# Fitting a nanobody to a bacterial SnoaL-like protein

A site that mixes greasy side chains with charges and exposed backbone poses a chemical problem: a binder must cover the nonpolar parts while finding partners for the polar groups it shields from water. Our target, a bacterial SnoaL-like domain-containing protein, offers such a surface across its helices, strands and loops. Every structure and binding effect here is computed, not measured.

Target sequence: MLKELTERYIKVFGEKDLNSVSLLFDDDFVLEDPIVKRVEGKSKSLEIVKNIFNSCDKLSFSAKNIYMEDDITIIEFVLVLDKQRLEGVDIIKWENEKMKELRAYLDIPKG

Starting nanobody: QVQLQESGGGTVQPGGSLKLSCSAAPEITVSRHNMGWFRQAPGQEREFVAGINGLTGKTYYADSVKGRFTISRDNAMNAVYLQMNSVKAEDTAVYYCAAGELYSPIGKPEYYDYWGQGTQVTVSS

Folding the sequences together gives this model.
């Protein structure tokens, strides 16, 4: 069930568990957000995730809400990277119980 | 146009200290970039010295400078600094400030889009 897979993604991302995150990505996974723009491929996307994990000591990732429509799940999230709190939306397209695409919409603090 | 401008270079005795500054133009917000210091000695390739993730403030150092150099930033001044302590002859180089996209590899110069003109640091024996 896609909601349970989405909750698993939230859990393992929040734990900085790169291997478990990797198991959720399709080989052709695409990551798109305002920081990294568009990254095509599982390996390149995992490098981004690894760098996010390594950029902070404490990471918290949680959902205010999870919405579902067909093969899409949407996380209304809160992401905390040490002292930086980010809020936004992840739109995840699923195929064969793997993430095919994640499009993130969030504001980056201007300082 | 000038996007990044270094200052503070000069001559320093071995064991001494020097502080480099890098002022970024408004379009390069240090809190939204990877910021880095690189250096290049004559006949050498440009090498990573120190970096800072602008969002989280996490710092990174080359092994050759760990414990001696400190990178820092001032978001209000839109500036990045390199405090150089216990300097050695091998620290003699032109030092460059650079800015790249967040979460790109911090220590690889090909991932930095903006570069300063460089400032000379000379450690006199």
């Amino acid at each position: 069930m896609l909601k349970e897979l989405t909750e698993r993604y939230i859990k393992v991302f929040g734990e900085k568990d790169l291997n478990s995150v990797s198991l959720l990505f399709d080989d052709d996974f695409v990551l798109e957000d305002p920081i990294v723009k568009r990254v095509e491929g599982k390996s390149k996307s995992l490098e981004i995730v690894k760098n996010i994990f390594n950029s902070c000591d404490k990471l918290s990732f949680s959902a205010k809400n999870i919405y579902m429509e067909d093969d899409i799940t949407i996380i209304e999230f809160v992401l905390v990277l040490d002292k930086q709190r980010l809020e936004g939306v992840d739109i995840i397209k699923w195929e064969n119980e793997k993430m095919k695409e994640l499009r993130a919409y969030l504001d980056i603090p201007k300082g | 146009q000038v996007q990044l401008q270094e200052s503070g270079g000069g001559t320093v005795q071995p064991g001494g200290s020097l502080k480099l500054s890098c002022s970024a133009a408004p379009e390069i917000t240090v809190s939204r970039h990877n910021m880095g210091w690189f250096r290049q000695a004559p006949g050498q390739e440009r090498e990573f010295v120190a970096g800072i993730n602008g969002l989280t403030g996490k710092t990174y150092y080359a092994d050759s400078v760990k414990g001696r150099f400190t990178i820092s930033r001032d978001n209000a001044m839109n500036a990045v600094y390199l405090q150089m302590n216990s300097v050695k002859a091998e620290d003699t180089a032109v030092y460059y400030c650079a800015a790249g996209e967040l979460y790109s590899p911090i220590g690889k110069p090909e991932y930095y889009d903006y570069w300063g003109q460089g400032t000379q640091v000379t450690v006199s024996s």

Each mutant is built on the running best and compared with it. Substitutions are always in the nanobody, whose binding loops are CDR1, CDR2 and CDR3.

1. The starting design has no reliably modelled pose, so its T56 in CDR2 and E101 in CDR3 have no assignable contacts. Consider T56S with E101S, a pair that tends to improve predicted binding and becomes the running best. S56 hydrogen-bonds to the backbone of target S55 and rests against target L81, while S101 only grazes target I35. Either substitution could be responsible.

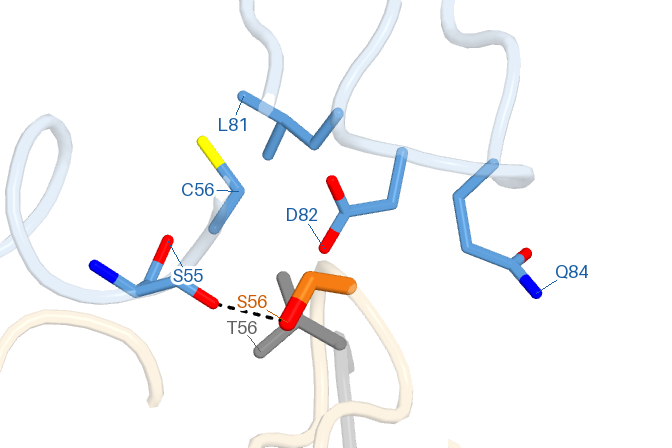
T56S beside target S55, C56 and L81, with the old side chain gray, the new one orange and target residues blue. The close-ups each come from a single predicted structure, whose polar contacts are dashed; the discussion ignores those that don't recur across predictions.

2. N53Y enlarges a CDR2 residue that lies against target S55. The predicted outcome is a large gain in binding, and the substitution is carried forward. Y53 touches the same serine, while binder K58 gains contact with target C56 and binder Y60 loses a hydrogen bond to the backbone of target N54. These small changes do not explain so large a gain.

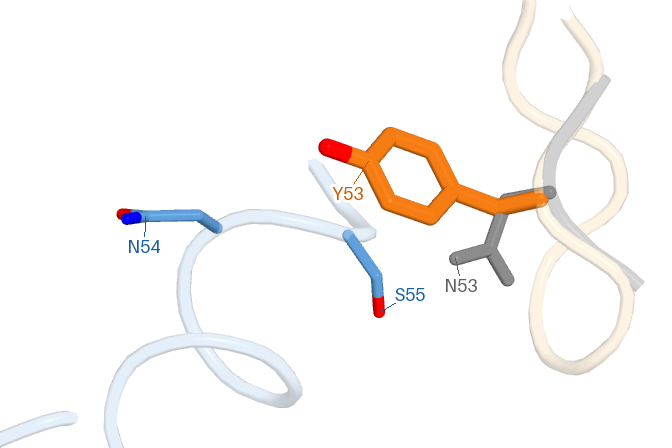
N53Y beside target N54 and S55.

3. L55G and K58Y alter CDR2, where L55 touches target L81, and K58 touches target S55 and C56 and forms a salt bridge with target D57. From what the model says, the pair likely diminishes binding. The pose shifts, leaving G55 with glancing contacts and Y58 against target K83, and CDR1 lets go of target K110. Losing either the leucine's bulk or the lysine's charge could be the cause.

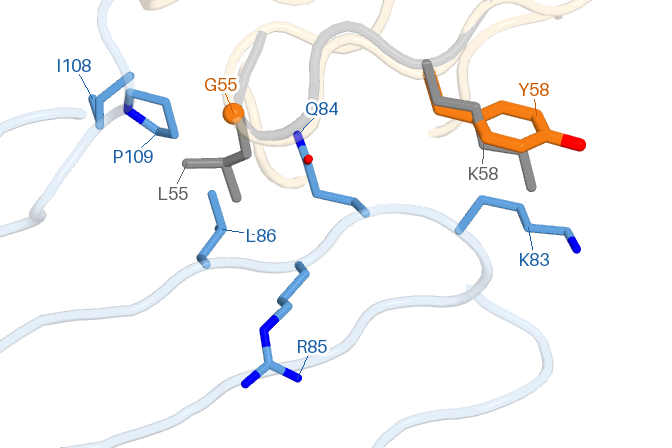
L55G and K58Y near target K83, Q84 and L86, with the old binder laid onto the new pose.

4. K58P replaces only that lysine, the partner of target D57. The change is predicted to hurt binding badly, and no reliable pose remains. Proline removes the charge and restricts the backbone, and either effect might unsettle CDR2.

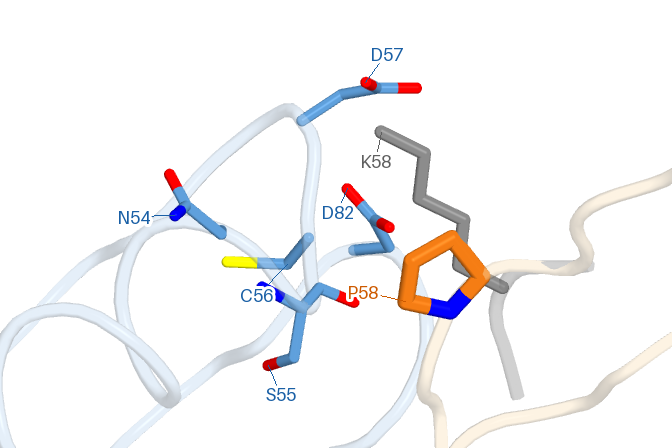
K58P laid onto the earlier pose, near target S55, C56 and D57.

5. G57L adds a side chain at a CDR2 position with no consistent target contact. Incorporating it is expected to boost affinity, and it joins the running best. L57 only brushes target K83 and Q84, but the backbones of binder G54 and L55 now hydrogen-bond to target Q84, and binder S56 reaches target D82. The leucine probably helps indirectly, by favoring a loop shape that positions its neighbors.

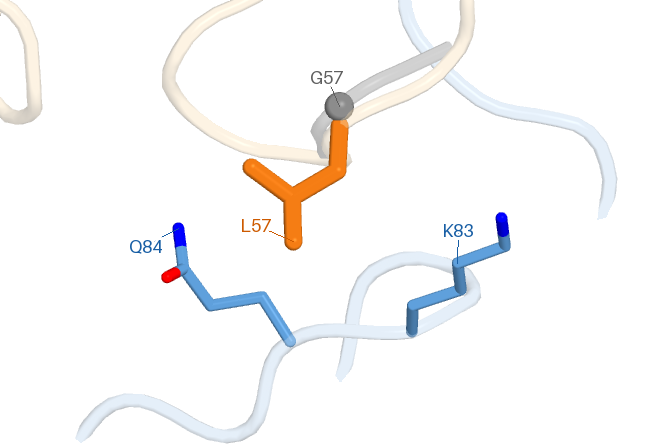
G57L beside target K83 and Q84.

6. In CDR3, S104 makes only glancing contact with target N51. Consider S104L, which tends to leave predicted binding alone and is not kept. Leucine skims N51 just as lightly, suggesting that this side chain contributes little to the interface.

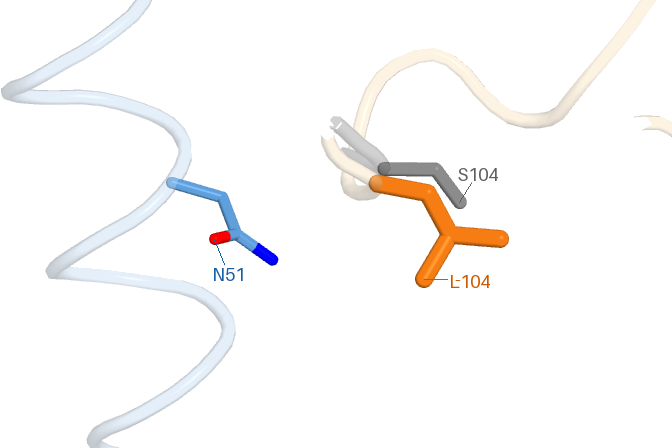
S104L beside target N51.

7. S31D and S56D put acids in place of two serines. S31 in CDR1 hydrogen-bonds to the backbone of target P109 and K110, while S56 bonds to that of target S55 and touches target C56, L81 and D82. The computed outcome is a large loss of binding. The nanobody adopts a different pose, with its D31 lacking a steady partner and its D56 against target V36. Carboxylates cannot donate hydrogen bonds to backbone carbonyls, which may matter at either position.

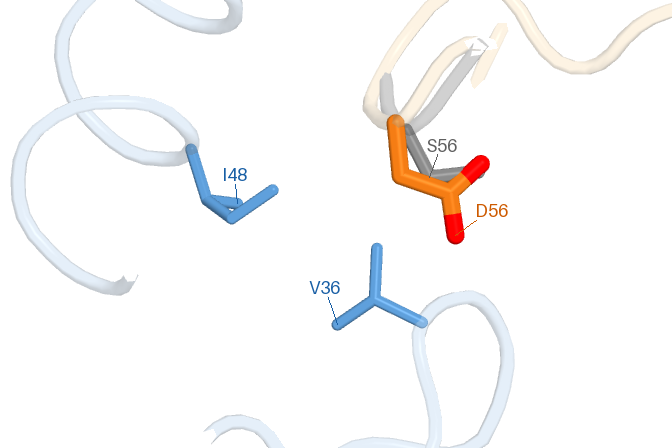
S56D near target V36 and I48, with the old binder laid onto the new pose.

8. L57G removes the leucine that brushes target K83 and Q84, and L102I reshapes a CDR3 residue resting on target I108. According to the model, the pair likely diminishes binding. I102 scarcely reaches I108, G57 has no steady contact, and both CDR2 backbone bonds to target Q84 disappear. That fits a reversal of mutant 5, though L102I may share the blame.

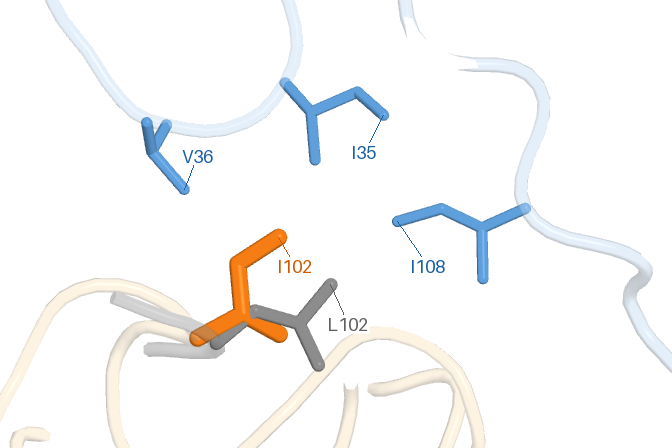
L102I near target I35, V36 and I108.

9. S56T restores the original threonine where serine bonds to the backbone of target S55 and nestles among target C56, L81 and D82. The change hurts predicted binding severely. T56 keeps the hydrogen bond but loses D82, and the bonds from binder G54 to target Q84 and binder S31 to target P109 also go. The extra methyl group seems to fit poorly, which suggests that T56S mattered in mutant 1.

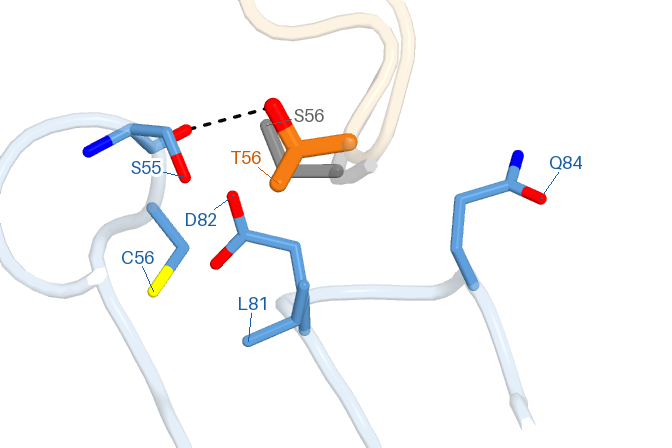
S56T among target S55, C56, L81 and D82.

10. Y53M and K58H replace the CDR2 tyrosine on target S55 and the lysine paired with target D57. Incorporating both is expected to reduce affinity sharply. The model finds no dependable pose. Mostly neutral histidine is probably a poor salt-bridge partner, but its effect cannot be separated from the loss of the tyrosine.

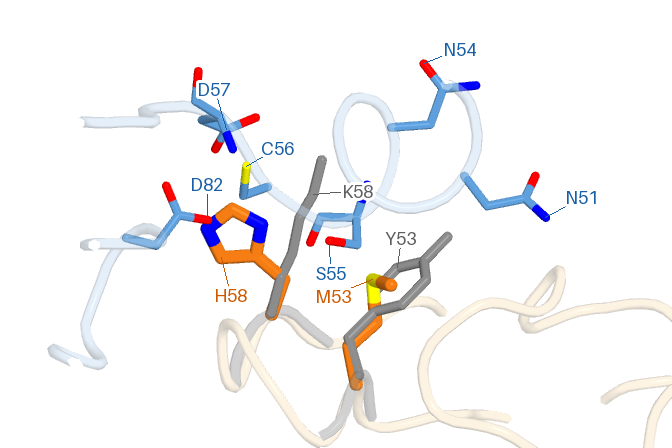
Y53M and K58H laid onto the earlier pose, near target N54, S55 and D57.

11. R32 in CDR1 hydrogen-bonds to the backbone of target I108 and lies along target I108 and K110. Consider R32I, which tends to worsen modelled binding. I32 still touches I108, but the hydrogen bond is gone, and binder T29, S31 and I32 all lack their positions' former contacts with K110. Arginine's reach and polar tip probably help hold the target's tail against CDR1.

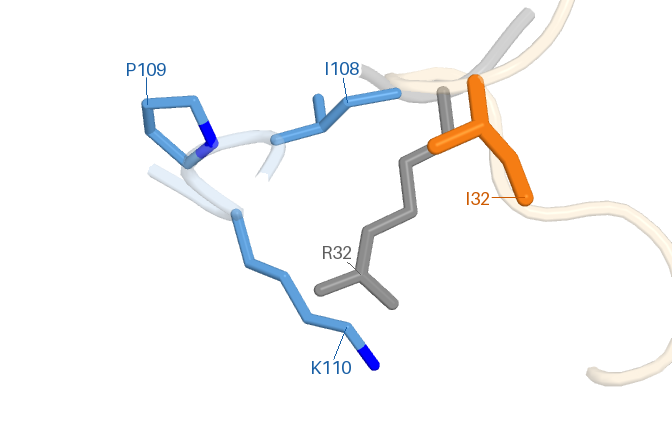
R32I beside target I108, P109 and K110.

12. T29A trims a CDR1 residue that leans on target K110. The predicted outcome is no real change in binding, so threonine stays. Alanine makes the same contact, implying that the hydroxyl is dispensable.

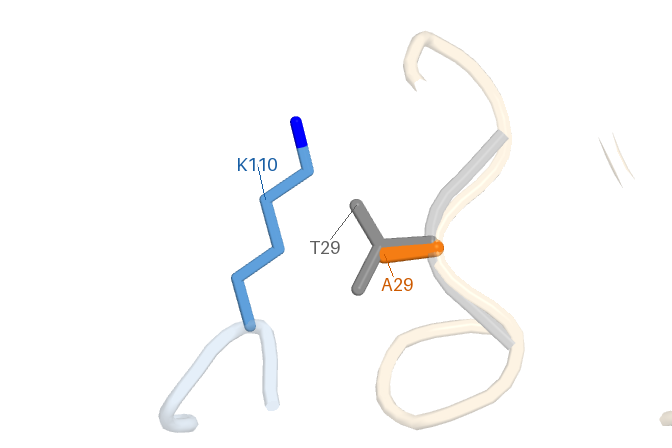
T29A beside target K110.

13. G54N and L55H change the two CDR2 residues whose backbones bond to target Q84, with L55 also touching target L81. From what the model says, they likely diminish binding greatly. The pose shifts: N54 only grazes Q84, H55 hydrogen-bonds to target S55, and binder S31 loses its bonds to the target's tail. The new contacts apparently cannot repay the loss of the old arrangement.

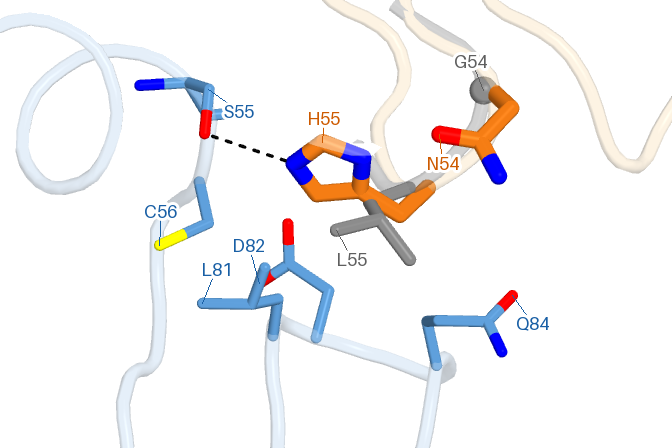
G54N and L55H near target S55, L81 and Q84, with the old binder laid onto the new pose.

14. Y103N shrinks a CDR3 tyrosine that sits among target I35, V36, I48 and I52, hydrogen-bonds to target D33 and uses its backbone to bond to target N51. The change is predicted to hurt binding greatly. N103 retains only V36, I48 and the backbone bond, and CDR2 loses its bonds to target Q84. Asparagine is probably too small and polar to cover this greasy patch, and too short to reach D33.

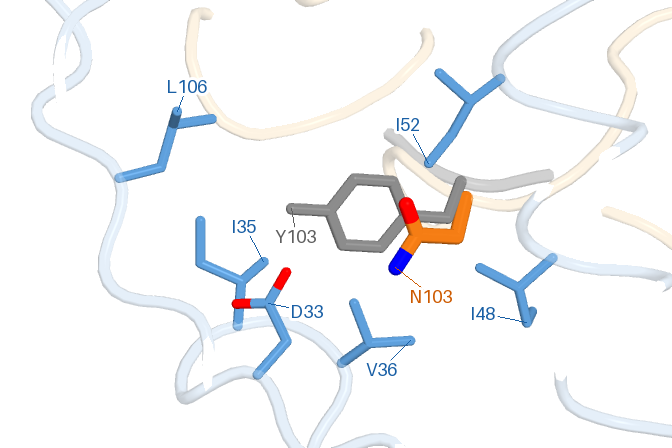
Y103N among target D33, I35, V36, I48 and I52.

15. Y53H puts a smaller ring where the CDR2 tyrosine meets target S55. Incorporating it is expected to reduce affinity steeply. H53 still touches S55, but binder G54 loses its bond to target Q84, and binder S56 leaves target L81 and D82. Since asparagine also fares much worse here, tyrosine's larger ring may help seat the loop.

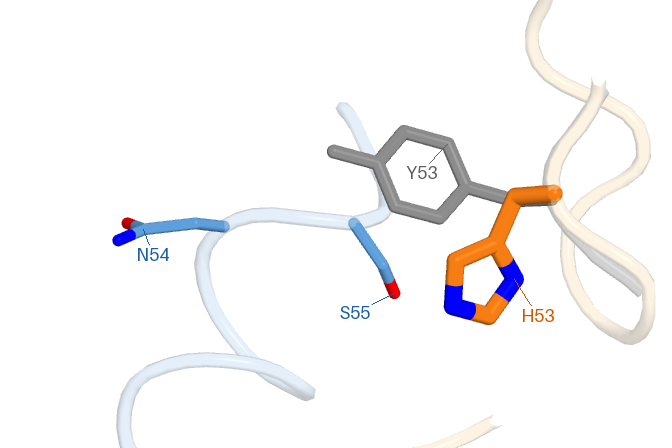
Y53H beside target N54 and S55.

16. Binder T29 touches target K110, while binder Y103 spans the greasy patch and target D33. Consider T29D with Y103K, which tends to worsen predicted binding greatly. Two salt bridges form, from D29 to target K110 and from K103 to target D33, yet the contact with target I35 and binder S31's bonds to the tail vanish. Charges are costly to take out of water, so the new pairs may not offset those losses.

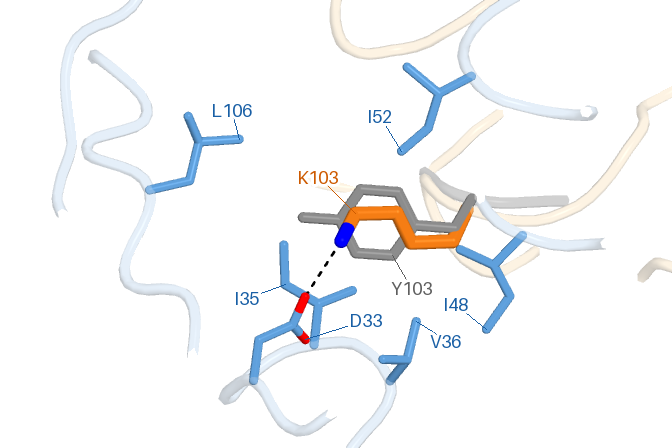
Y103K among target D33, I35, V36, I48 and I52.

17. L55R replaces the CDR2 leucine that meets target L81 and Q84, and P105S replaces a CDR3 proline resting on target N51. The double change hurts modelled binding severely. In a shifted pose, R55 forms a salt bridge with target D107 and S105 hydrogen-bonds to target S55 and D82. Meanwhile, CDR1 loses contacts with the tail and binder R32 approaches the like-charged target K37, costs that plausibly outweigh the new bonds.

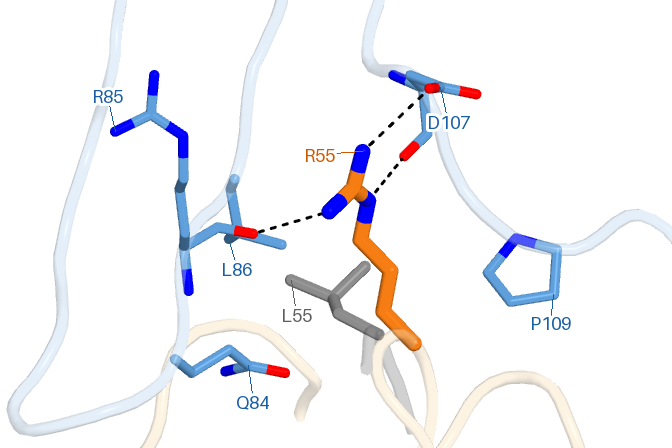
L55R near target R85, L86 and D107, with the old binder laid onto the new pose.

The best design overall is mutant 5, which carries N53Y, T56S, G57L and E101S. It has a confidently modelled interface and is predicted to bind far better than the start.

Final nanobody: QVQLQESGGGTVQPGGSLKLSCSAAPEITVSRHNMGWFRQAPGQEREFVAGIYGLSLKTYYADSVKGRFTISRDNAMNAVYLQMNSVKAEDTAVYYCAAGSLYSPIGKPEYYDYWGQGTQVTVSS

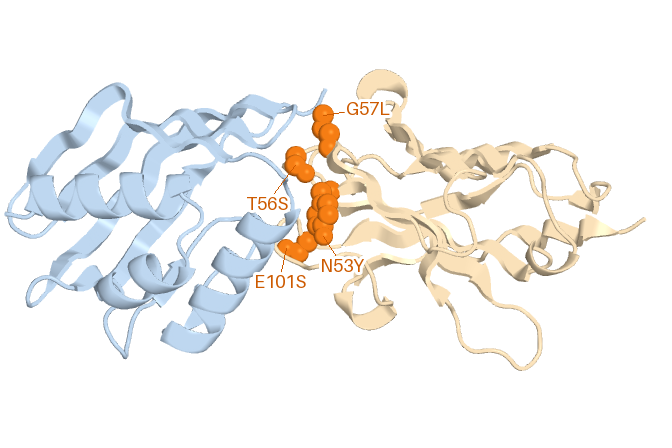
The final complex, with the target pale blue, the binder pale orange and side chains that differ from the start as orange spheres.

Against this target, the predictions favor a binder that engages all three loops. In CDR3, they favor tyrosine at 103, whose ring covers the nonpolar patch while its hydroxyl reaches target D33. In CDR2, they favor tyrosine at 53, a small serine at 56 to bond to the target's backbone, and leucine at 57, which appears to help binder G54 and L55 meet target Q84. Lysine at 58 complements target D57. In CDR1, the hydrogen-bonding side chains of S31 and R32 hold the target's tail. The case for binder S31, G54, L55, L102 and P105 is less direct, because each is changed only alongside another residue.

The predictions tolerate alanine at binder position 29 and leucine at 104. They disfavor threonine at 56, proline at 58, isoleucine at 32 and smaller residues in place of either tyrosine. They also argue against new salt bridges or hydrogen bonds that come at the expense of the existing grip on target Q84 and the tail.